Student: The target is a Streptomyces protein of peptidase inhibitor family I36.

Target sequence: MALAAGLSSASVSSAAAAPVREIWGSGLDACPQESLCLYQNDDFNGSSDARIWIVTGDVGNLSTYDANDRATSVYYNASHGSATLYANKHYNNGNLDDMLRLSGGDRYADLHESLPGLHGSDDDGERPATVKMNDRISSVTFSTF

Starting minibinder: RRRDEELEWILKIFEELVVKRPDIETFENFLDSVKRRGFDELYEYLKEVLERAKGSGDMREVLREAVEEYRRRRR

The predicted pose of the binder on its target:
């Protein structure tokens, strides 16, 4: 009788699940540990519960999870490491184009703001050292996953 | 001081985009971006790394070792 088979394996099986799941909620406390949370509205859905996409692995195309170009606030609830948010699908195809990087514990309440990020500089003339990522986040990588 | 911070950003992005998922085209796109941003010493270093990686049976290991070596030299 293999009755003990379910003791540990259930929790490990959850770790192999899809890299994005969706919940309805608000606030920083709604974001699980070791997760990047993309909030539908500013201030982490501060006015009322709304969609939160919980990201726990690299995602080359957030459209697969109906999350592409929809986030207005973001929180990386982690003890260390970094999450990188790219403006283009497939991690900008390796190009150093618009992106925003969060260390563990970092959050941005309003992605409409000009935030310290990496911005393309290919054009004639100077580019700002900031980036606006509201409704533009299309792919994600993590330094630790 | 911002130049040093930007360089560290670029190295972390290299690890996440190229080392994690080795791909010659992705690496070449990355190199072009590094050159356009004026990081000539990093560009020349990574250009040599690219040639070593092309000749290797284990590209990921070549890339990982190269980043560790570059960081050691900078300390």
């Amino acid at each position: 009788m293999a009755l003990a088979a379910g003791l540990s394996s259930a929790s490990v099986s959850s770790a192999a699940a899809a890299p994005v799941r969706e919940i309805w909620g608000s606030g920083l406390d709604a974001c699980p540990q070791e997760s990047l949370c993309l909030y539908q509205n500013d201030d982490f859905n501060g006015s009322s519960d709304a969609r939160i996409w919980i990201v726990t692995g690299d995602v080359g195309n957030l459209s697969t999870y109906d999350a592409n170009d929809r986030a207005t606030s973001v929180y990386y609830n982690a003890s260390h490491g970094s999450a990188t948010l790219y403006a283009n699908k497939h991690y900008n195809n390796g190009n150093l184009d618009d992106m925003l990087r969060l260390s563990g514990g970092d959050r941005y309440a309003d992605l409409h703001e000009s935030l310290p990020g990496l911005h393309g500089s290919d054009d004639d003339g100077e580019r700002p050292a900031t980036v606006k990522m509201n409704d533009r986040i299309s792919s994600v990588t993590f330094s630790t996953f | 001081r911002r130049r040093d911070e930007e360089l560290e950003w670029i190295l972390k992005i290299f690890e996440e985009l190229v080392v994690k998922r080795p791909d010659i085209e992705t690496f070449e796109n990355f190199l072009d971006s590094v050159k356009r941003r004026g990081f000539d010493e990093l560009y020349e270093y990574l250009k040599e790394v690219l040639e070593r990686a092309k000749g290797s049976g284990d590209m990921r290991e070549v890339l990982r070792e190269a980043v560790e070596e570059y960081r050691r030299r900078r300390r």

Tutor: However plausible they look, the structures and binding effects here are computed predictions, not measurements.

Student: What does Arg21→Tyr/Phe30→Leu/Arg37→Thr do to the binder?

Tutor: Computed binding goes down. In the binder's loop, Tyr21 trades a salt bridge with target Asp58 for a hydrogen bond. On helix 2, Leu30 still meets target Leu96, but the short Thr37 hardly reaches it and loses target Leu118 and His119. The lost charge and the lost reach may both matter.

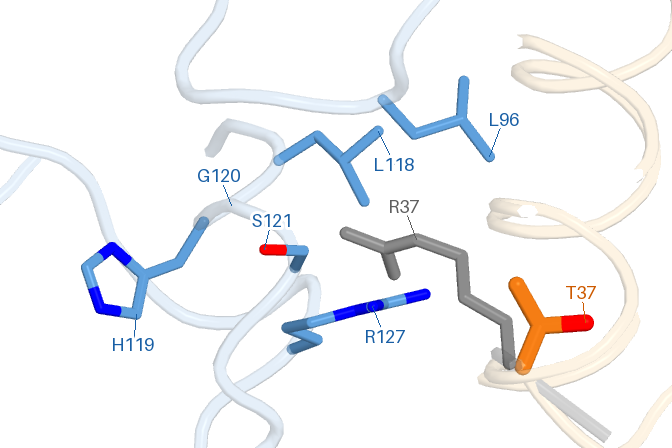
Arg37→Thr, with the old side chain gray, the new one orange, and target residues including Leu96, Leu118 and His119 blue. In every panel, a dashed line is a polar contact in that particular model; only those that persist from model to model count as bonds in the text.

Student: What about Leu17→Val/Lys20→Val/Ser33→Leu?

Tutor: That is a large predicted loss, with no reliable placement of the binder. Valine cannot reproduce binder Lys20's salt bridge to target Asp58, and leucine lacks the hydroxyl of binder Ser33, which hydrogen-bonds to the target's Leu96 backbone. Those polar losses are plausible causes.

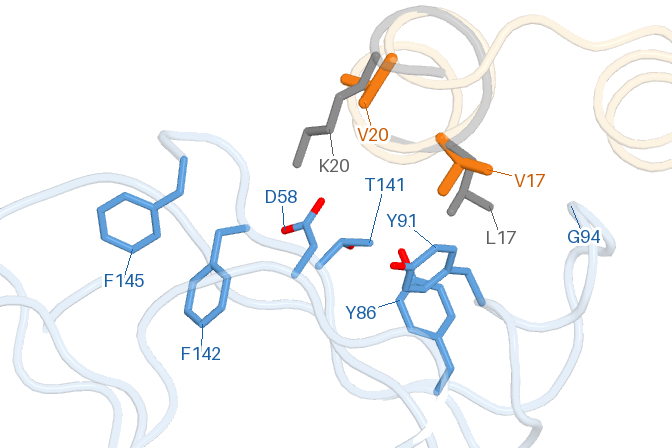
Leu17→Val/Lys20→Val laid onto the earlier pose, near target Asp58, Tyr86 and Tyr91.

Student: How does Leu17→Gln/Thr26→Val/Leu50→Phe fare?

Tutor: The modelled interaction gets weaker. On helix 1, Gln17 keeps leucine's contacts with target Tyr86, Tyr91 and Gly94 and adds a hydrogen bond to the Tyr91 backbone. Binder Val26 settles against target Asn93, while position 50, on helix 3, has no lasting target contact either way. These contacts don't explain the decline.

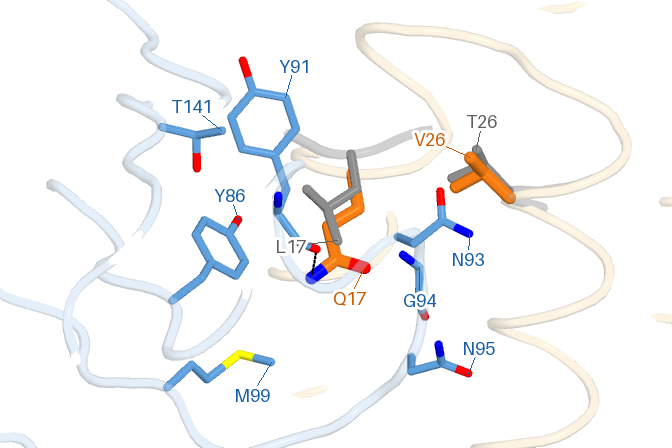
Leu17→Gln/Thr26→Val beside target Tyr86, Tyr91 and Asn93.

Student: And Glu16→Tyr/Val34→Phe/Arg37→Val?

Tutor: Computed binding goes down sharply, and no dependable complex emerges. The candidate removes binder Glu16's salt bridge to target Arg101, enlarges a residue that only grazes target Leu96, and shortens the one reaching target Leu118. Their effects can't be separated.

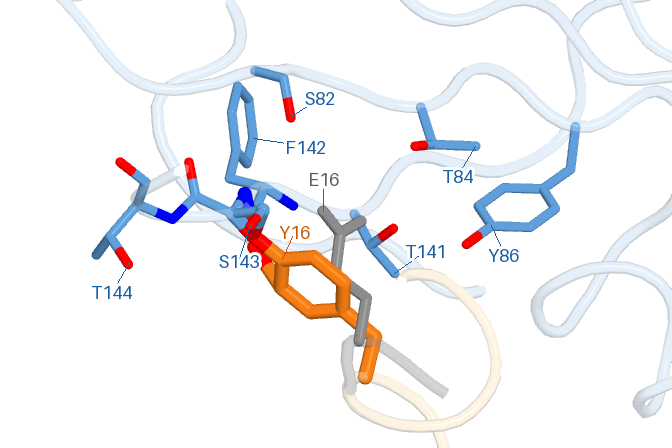
Glu16→Tyr near target Thr84, Thr141 and Ser143.

Student: What happens with Glu6→Arg/Ile13→Phe/Lys20→Met?

Tutor: It is expected to hurt. Binder Arg6 gains a salt bridge to target Asp124, and Phe13 extends beyond target Leu96 and Met99 to Tyr86 and Gly94. But binder Met20 gives up lysine's bonds to target Asp58 and the Phe142 backbone, which may outweigh those additions.

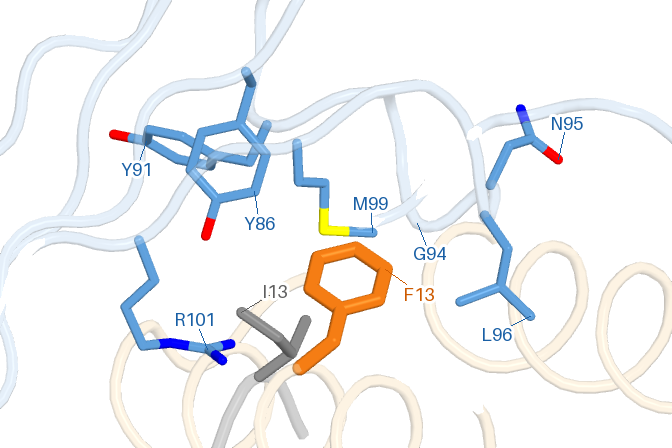
Ile13→Phe among target Tyr86, Gly94, Leu96 and Met99.

Student: What about Leu17→Ala/Asn29→Thr/Arg36→Lys?

Tutor: Computed binding stays about level, so the start remains the best design so far. Binder Ala17 only brushes target Tyr86 and Tyr91, Thr29 exchanges a hydrogen bond to target Asn93 for contact with Asn95, and Lys36 finds no steady partner. New contacts from binder Phe30 to target Gly94 and from binder Ser33 to target Asn95 may compensate.

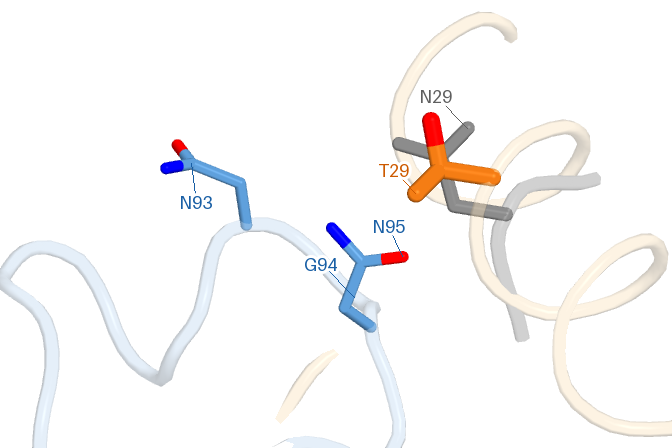
Asn29→Thr beside target Asn93, Gly94 and Asn95.

Student: And the candidate Glu6→Arg/Lys20→Tyr/Ser33→Gln?

Tutor: It brings a large predicted loss, and its binding geometry is uncertain. Tyrosine removes the charge facing target Asp58, and glutamine may be too long for serine's place against target Leu96. Each candidate replacing binder Lys20 so far does worse, though always alongside other mutations.

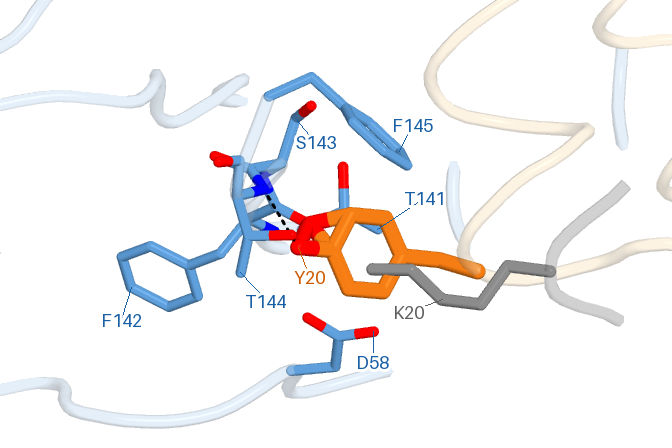
Lys20→Tyr near target Asp58, Thr141 and Phe142.

Student: How about Leu17→Gln/Thr26→Val/Asn29→Arg?

Tutor: The modelled interaction gets much weaker, without a trustworthy arrangement. The earlier candidate with Gln17 and Val26 suffers less, which casts suspicion on arginine replacing binder Asn29, a hydrogen-bond partner of the target's Asn93 backbone. That candidate also carries Phe50, however, so the comparison is imperfect.

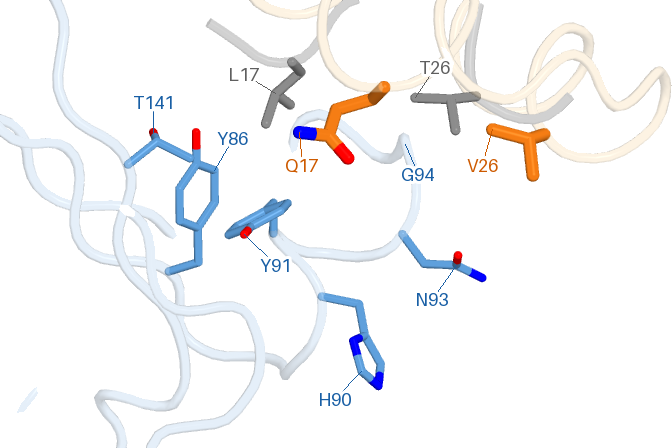
Leu17→Gln/Thr26→Val with target Tyr86, His90, Tyr91 and Asn93.

Student: What does Leu17→Val/Thr26→Met/Arg37→Tyr give?

Tutor: A predicted gain, making this the best design so far. Binder Val17 retains contact with target Tyr86 and Tyr91, and the longer Met26 rests on target Asn93 and Gly94, which threonine only skims. Binder Tyr37 loses the hydrogen bond to target His119 but keeps Leu96 and Leu118 and adds Ser121 and Arg127. Fuller coverage of these target loops may be the benefit.

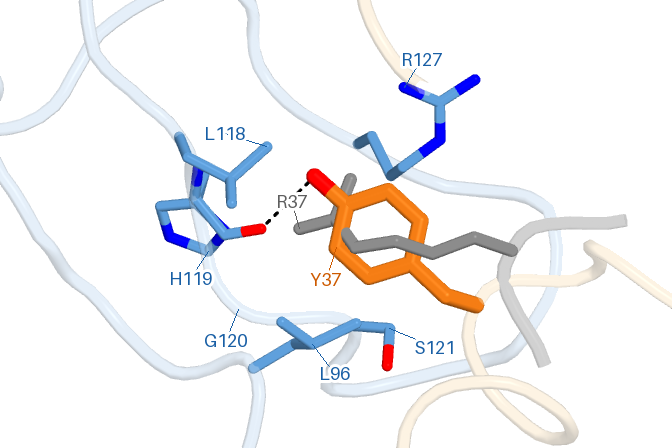
Arg37→Tyr among target Leu96, Leu118, Ser121 and Arg127.

Student: From there, what about Lys12→Leu/Ser33→Asn/Tyr37→Arg?

Tutor: Computed binding goes down. Binder Leu12 picks up target Phe145, and Asn33 adds a hydrogen bond to target Asn95. However, the restored Arg37 engages only target Leu96, while binder Glu16 loses target Thr141 and sits near the similarly charged Asp58. Narrower packing and repulsion could both contribute.

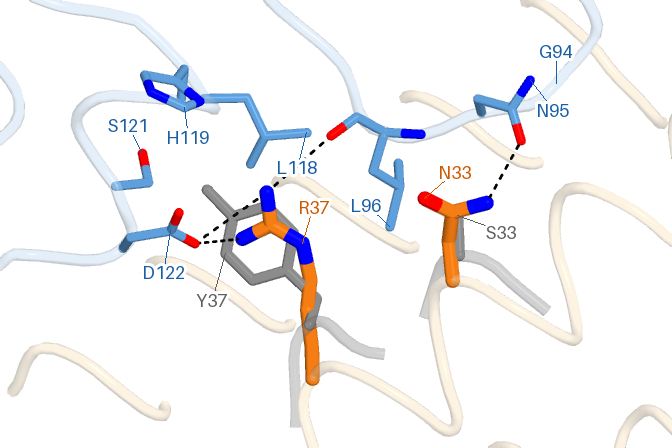
Tyr37→Arg/Ser33→Asn near target Asn95, Leu96 and Leu118.

Student: And Ile10→Trp/Arg21→Lys/Phe30→Leu?

Tutor: That is expected to hurt badly, and the binder has no convincing position. Its Ile10 and Phe30 both lie against target Leu96, so enlarging one while shrinking the other may spoil the fit. Lys21 keeps a positive charge, but whether it still reaches target Asp58 is unknown.

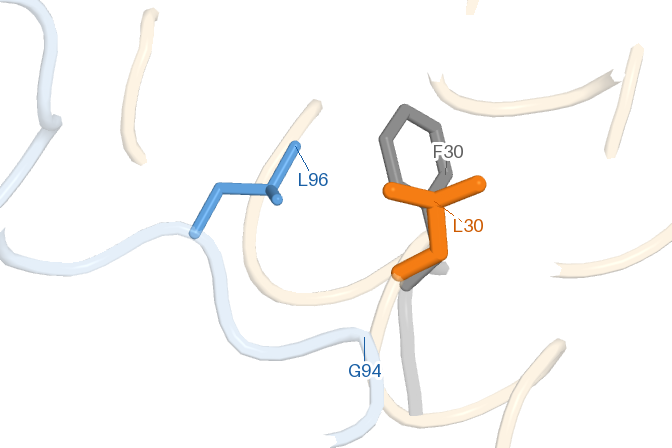
Phe30→Leu beside target Gly94 and Leu96.

Student: How does Glu6→Asn/Ile13→Val/Glu16→Asn fare?

Tutor: Computed binding goes up, and all three helix 1 mutations carry forward. Asn6 swaps a salt bridge with target Arg127 for contact with Leu118 and a hydrogen bond to the His119 backbone. Val13 touches target Leu96 as well as Met99. Asn16 gives up the salt bridge to target Arg101 but hydrogen-bonds to Ser143 and the Phe142 backbone. Shorter side chains may seat the helix better, since binder Trp9 also gains contact with target Thr84 and Leu100.

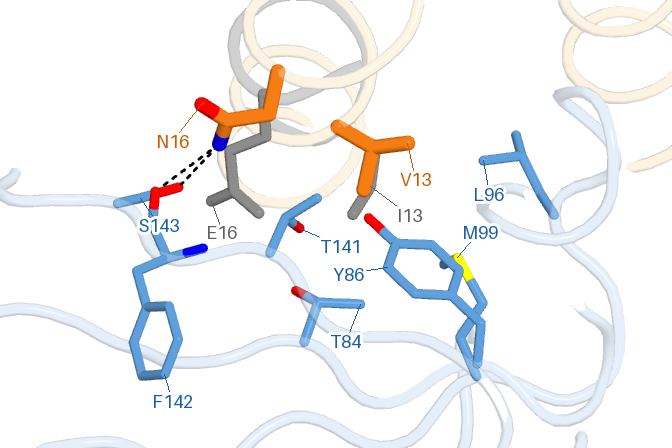
Glu16→Asn/Ile13→Val with target Leu96, Met99, Phe142 and Ser143.

Student: What about Glu5→Trp/Lys12→Ile/Phe30→Gln?

Tutor: The predicted loss is large. Binder Trp5 trades a hydrogen bond with target Arg101 for contact with Gly117 and Ala129, and binder Ile12 moves from target Ser143 and Phe145 to Arg101. Binder Gln30 scarcely reaches target Gly94 and Leu96, and Asn6 lets go of target Leu118 and His119. Removing a hydrophobic ring from beside target Leu96 is one likely cost.

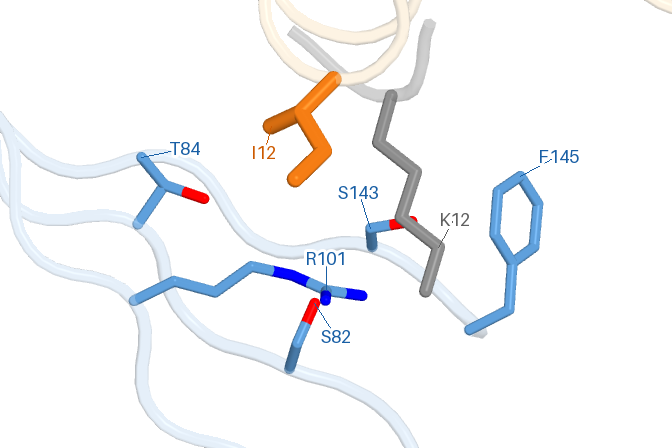
Lys12→Ile near target Arg101, Ser143 and Phe145.

Student: And Val13→Trp/Phe30→His/Ser33→Trp?

Tutor: The modelled interaction gets far weaker, leaving no credible contacts to inspect. All three replaced residues touch target Leu96. Two bulky tryptophans and a more polar histidine probably make an ill-fitting surround for that leucine.

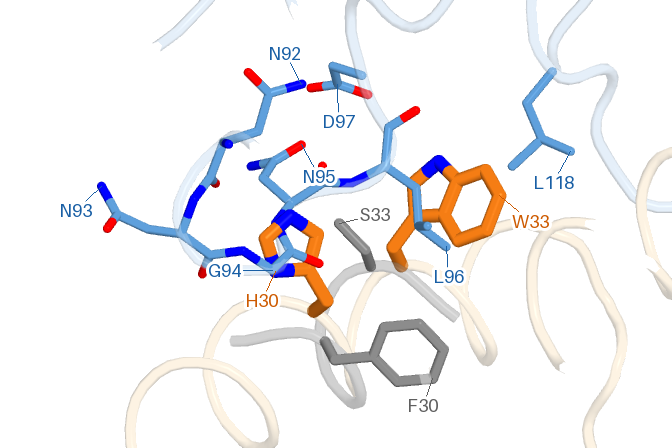
Ser33→Trp/Phe30→His laid onto the earlier pose, near target Gly94, Asn95 and Leu96.

Student: What happens with Asn6→Thr/Trp9→Glu/Phe30→Ser?

Tutor: Computed binding goes down steeply, and the binder shifts. Its Thr6 loses target His119. Its Glu9 forms a salt bridge with target Arg101 but sheds tryptophan's contacts with Thr84, Met99, Leu100 and Gly117. Its Ser30 hydrogen-bonds to target Gly94 and still touches Leu96. The new polar bonds apparently cannot replace two aromatic surfaces.

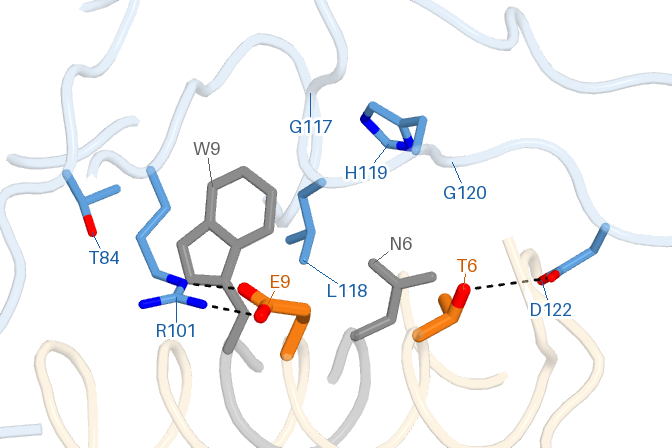
Trp9→Glu/Asn6→Thr beside target Arg101, Leu118 and His119.

Student: How about Trp9→Phe/Lys12→Glu/Tyr37→Ile?

Tutor: It is expected to help, and the mutations are kept. Binder Phe9 loses a hydrogen bond to target Thr84 but still covers Thr84, Met99, Arg101 and Leu118. Binder Glu12 leaves target Ser143 and Phe145 for a salt bridge with Arg101 and a hydrogen bond to Ser82. Binder Ile37 keeps target Leu96, Gly120 and Ser121 while releasing Asp97, Leu118 and His119, and binder Asn16 loses its hydrogen bonds. The new charge pair may offset these losses, though no candidate isolates it.

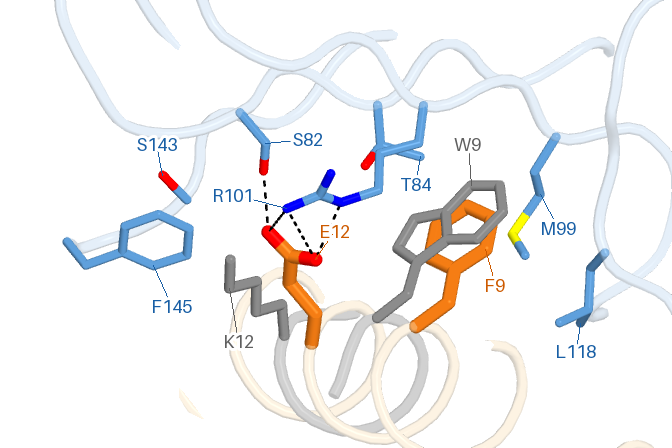
Trp9→Phe/Lys12→Glu with target Ser82, Thr84, Met99 and Arg101.

Student: Which design is best overall?

Tutor: That one, with predicted binding far stronger than at the start and a confidently modelled interface. Its net mutations are Glu6→Asn/Trp9→Phe/Lys12→Glu/Ile13→Val/Glu16→Asn/Leu17→Val/Thr26→Met/Arg37→Ile.

Its sequence: RRRDENLEFILEVFENVVVKRPDIEMFENFLDSVKRIGFDELYEYLKEVLERAKGSGDMREVLREAVEEYRRRRR

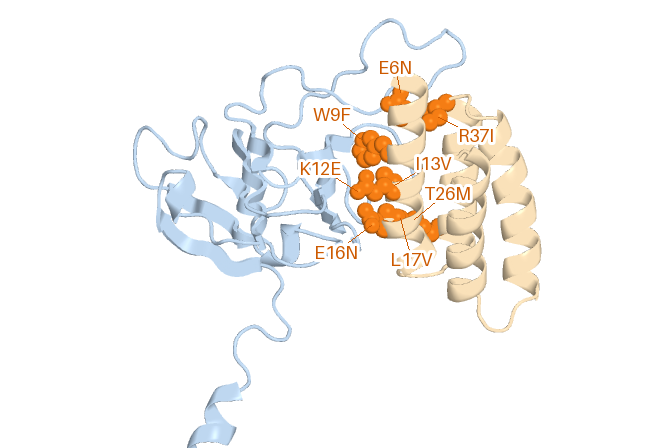
The whole final complex, target pale blue and binder pale orange, with side chains that differ from the start as orange spheres.

Student: So what does this target want from a binder?

Tutor: The predictions favor a hydrophobic cradle around target Leu96, made of binder Ile10, Val13, Phe30 and Ile37, with a small Ser33 bonding to that leucine's backbone. Alongside it, they favor an aromatic residue at binder position 9 over target Met99 and Leu118, and a modest nonpolar one at 17 against target Tyr86 and Tyr91.

Around that core, they favor matched charges: binder Lys20 and Arg21 with target Asp58, Glu12 with target Arg101, and Arg36 with target Asp97. Compact neutral side chains suit binder positions 6 and 16, while Met26 and Asn29 meet target Asn93.

They argue against crowding target Leu96 with tryptophans, replacing binder Phe30 or Ser33, or removing the charge at binder position 20. Since every candidate changes several residues together, each of these preferences remains an inference.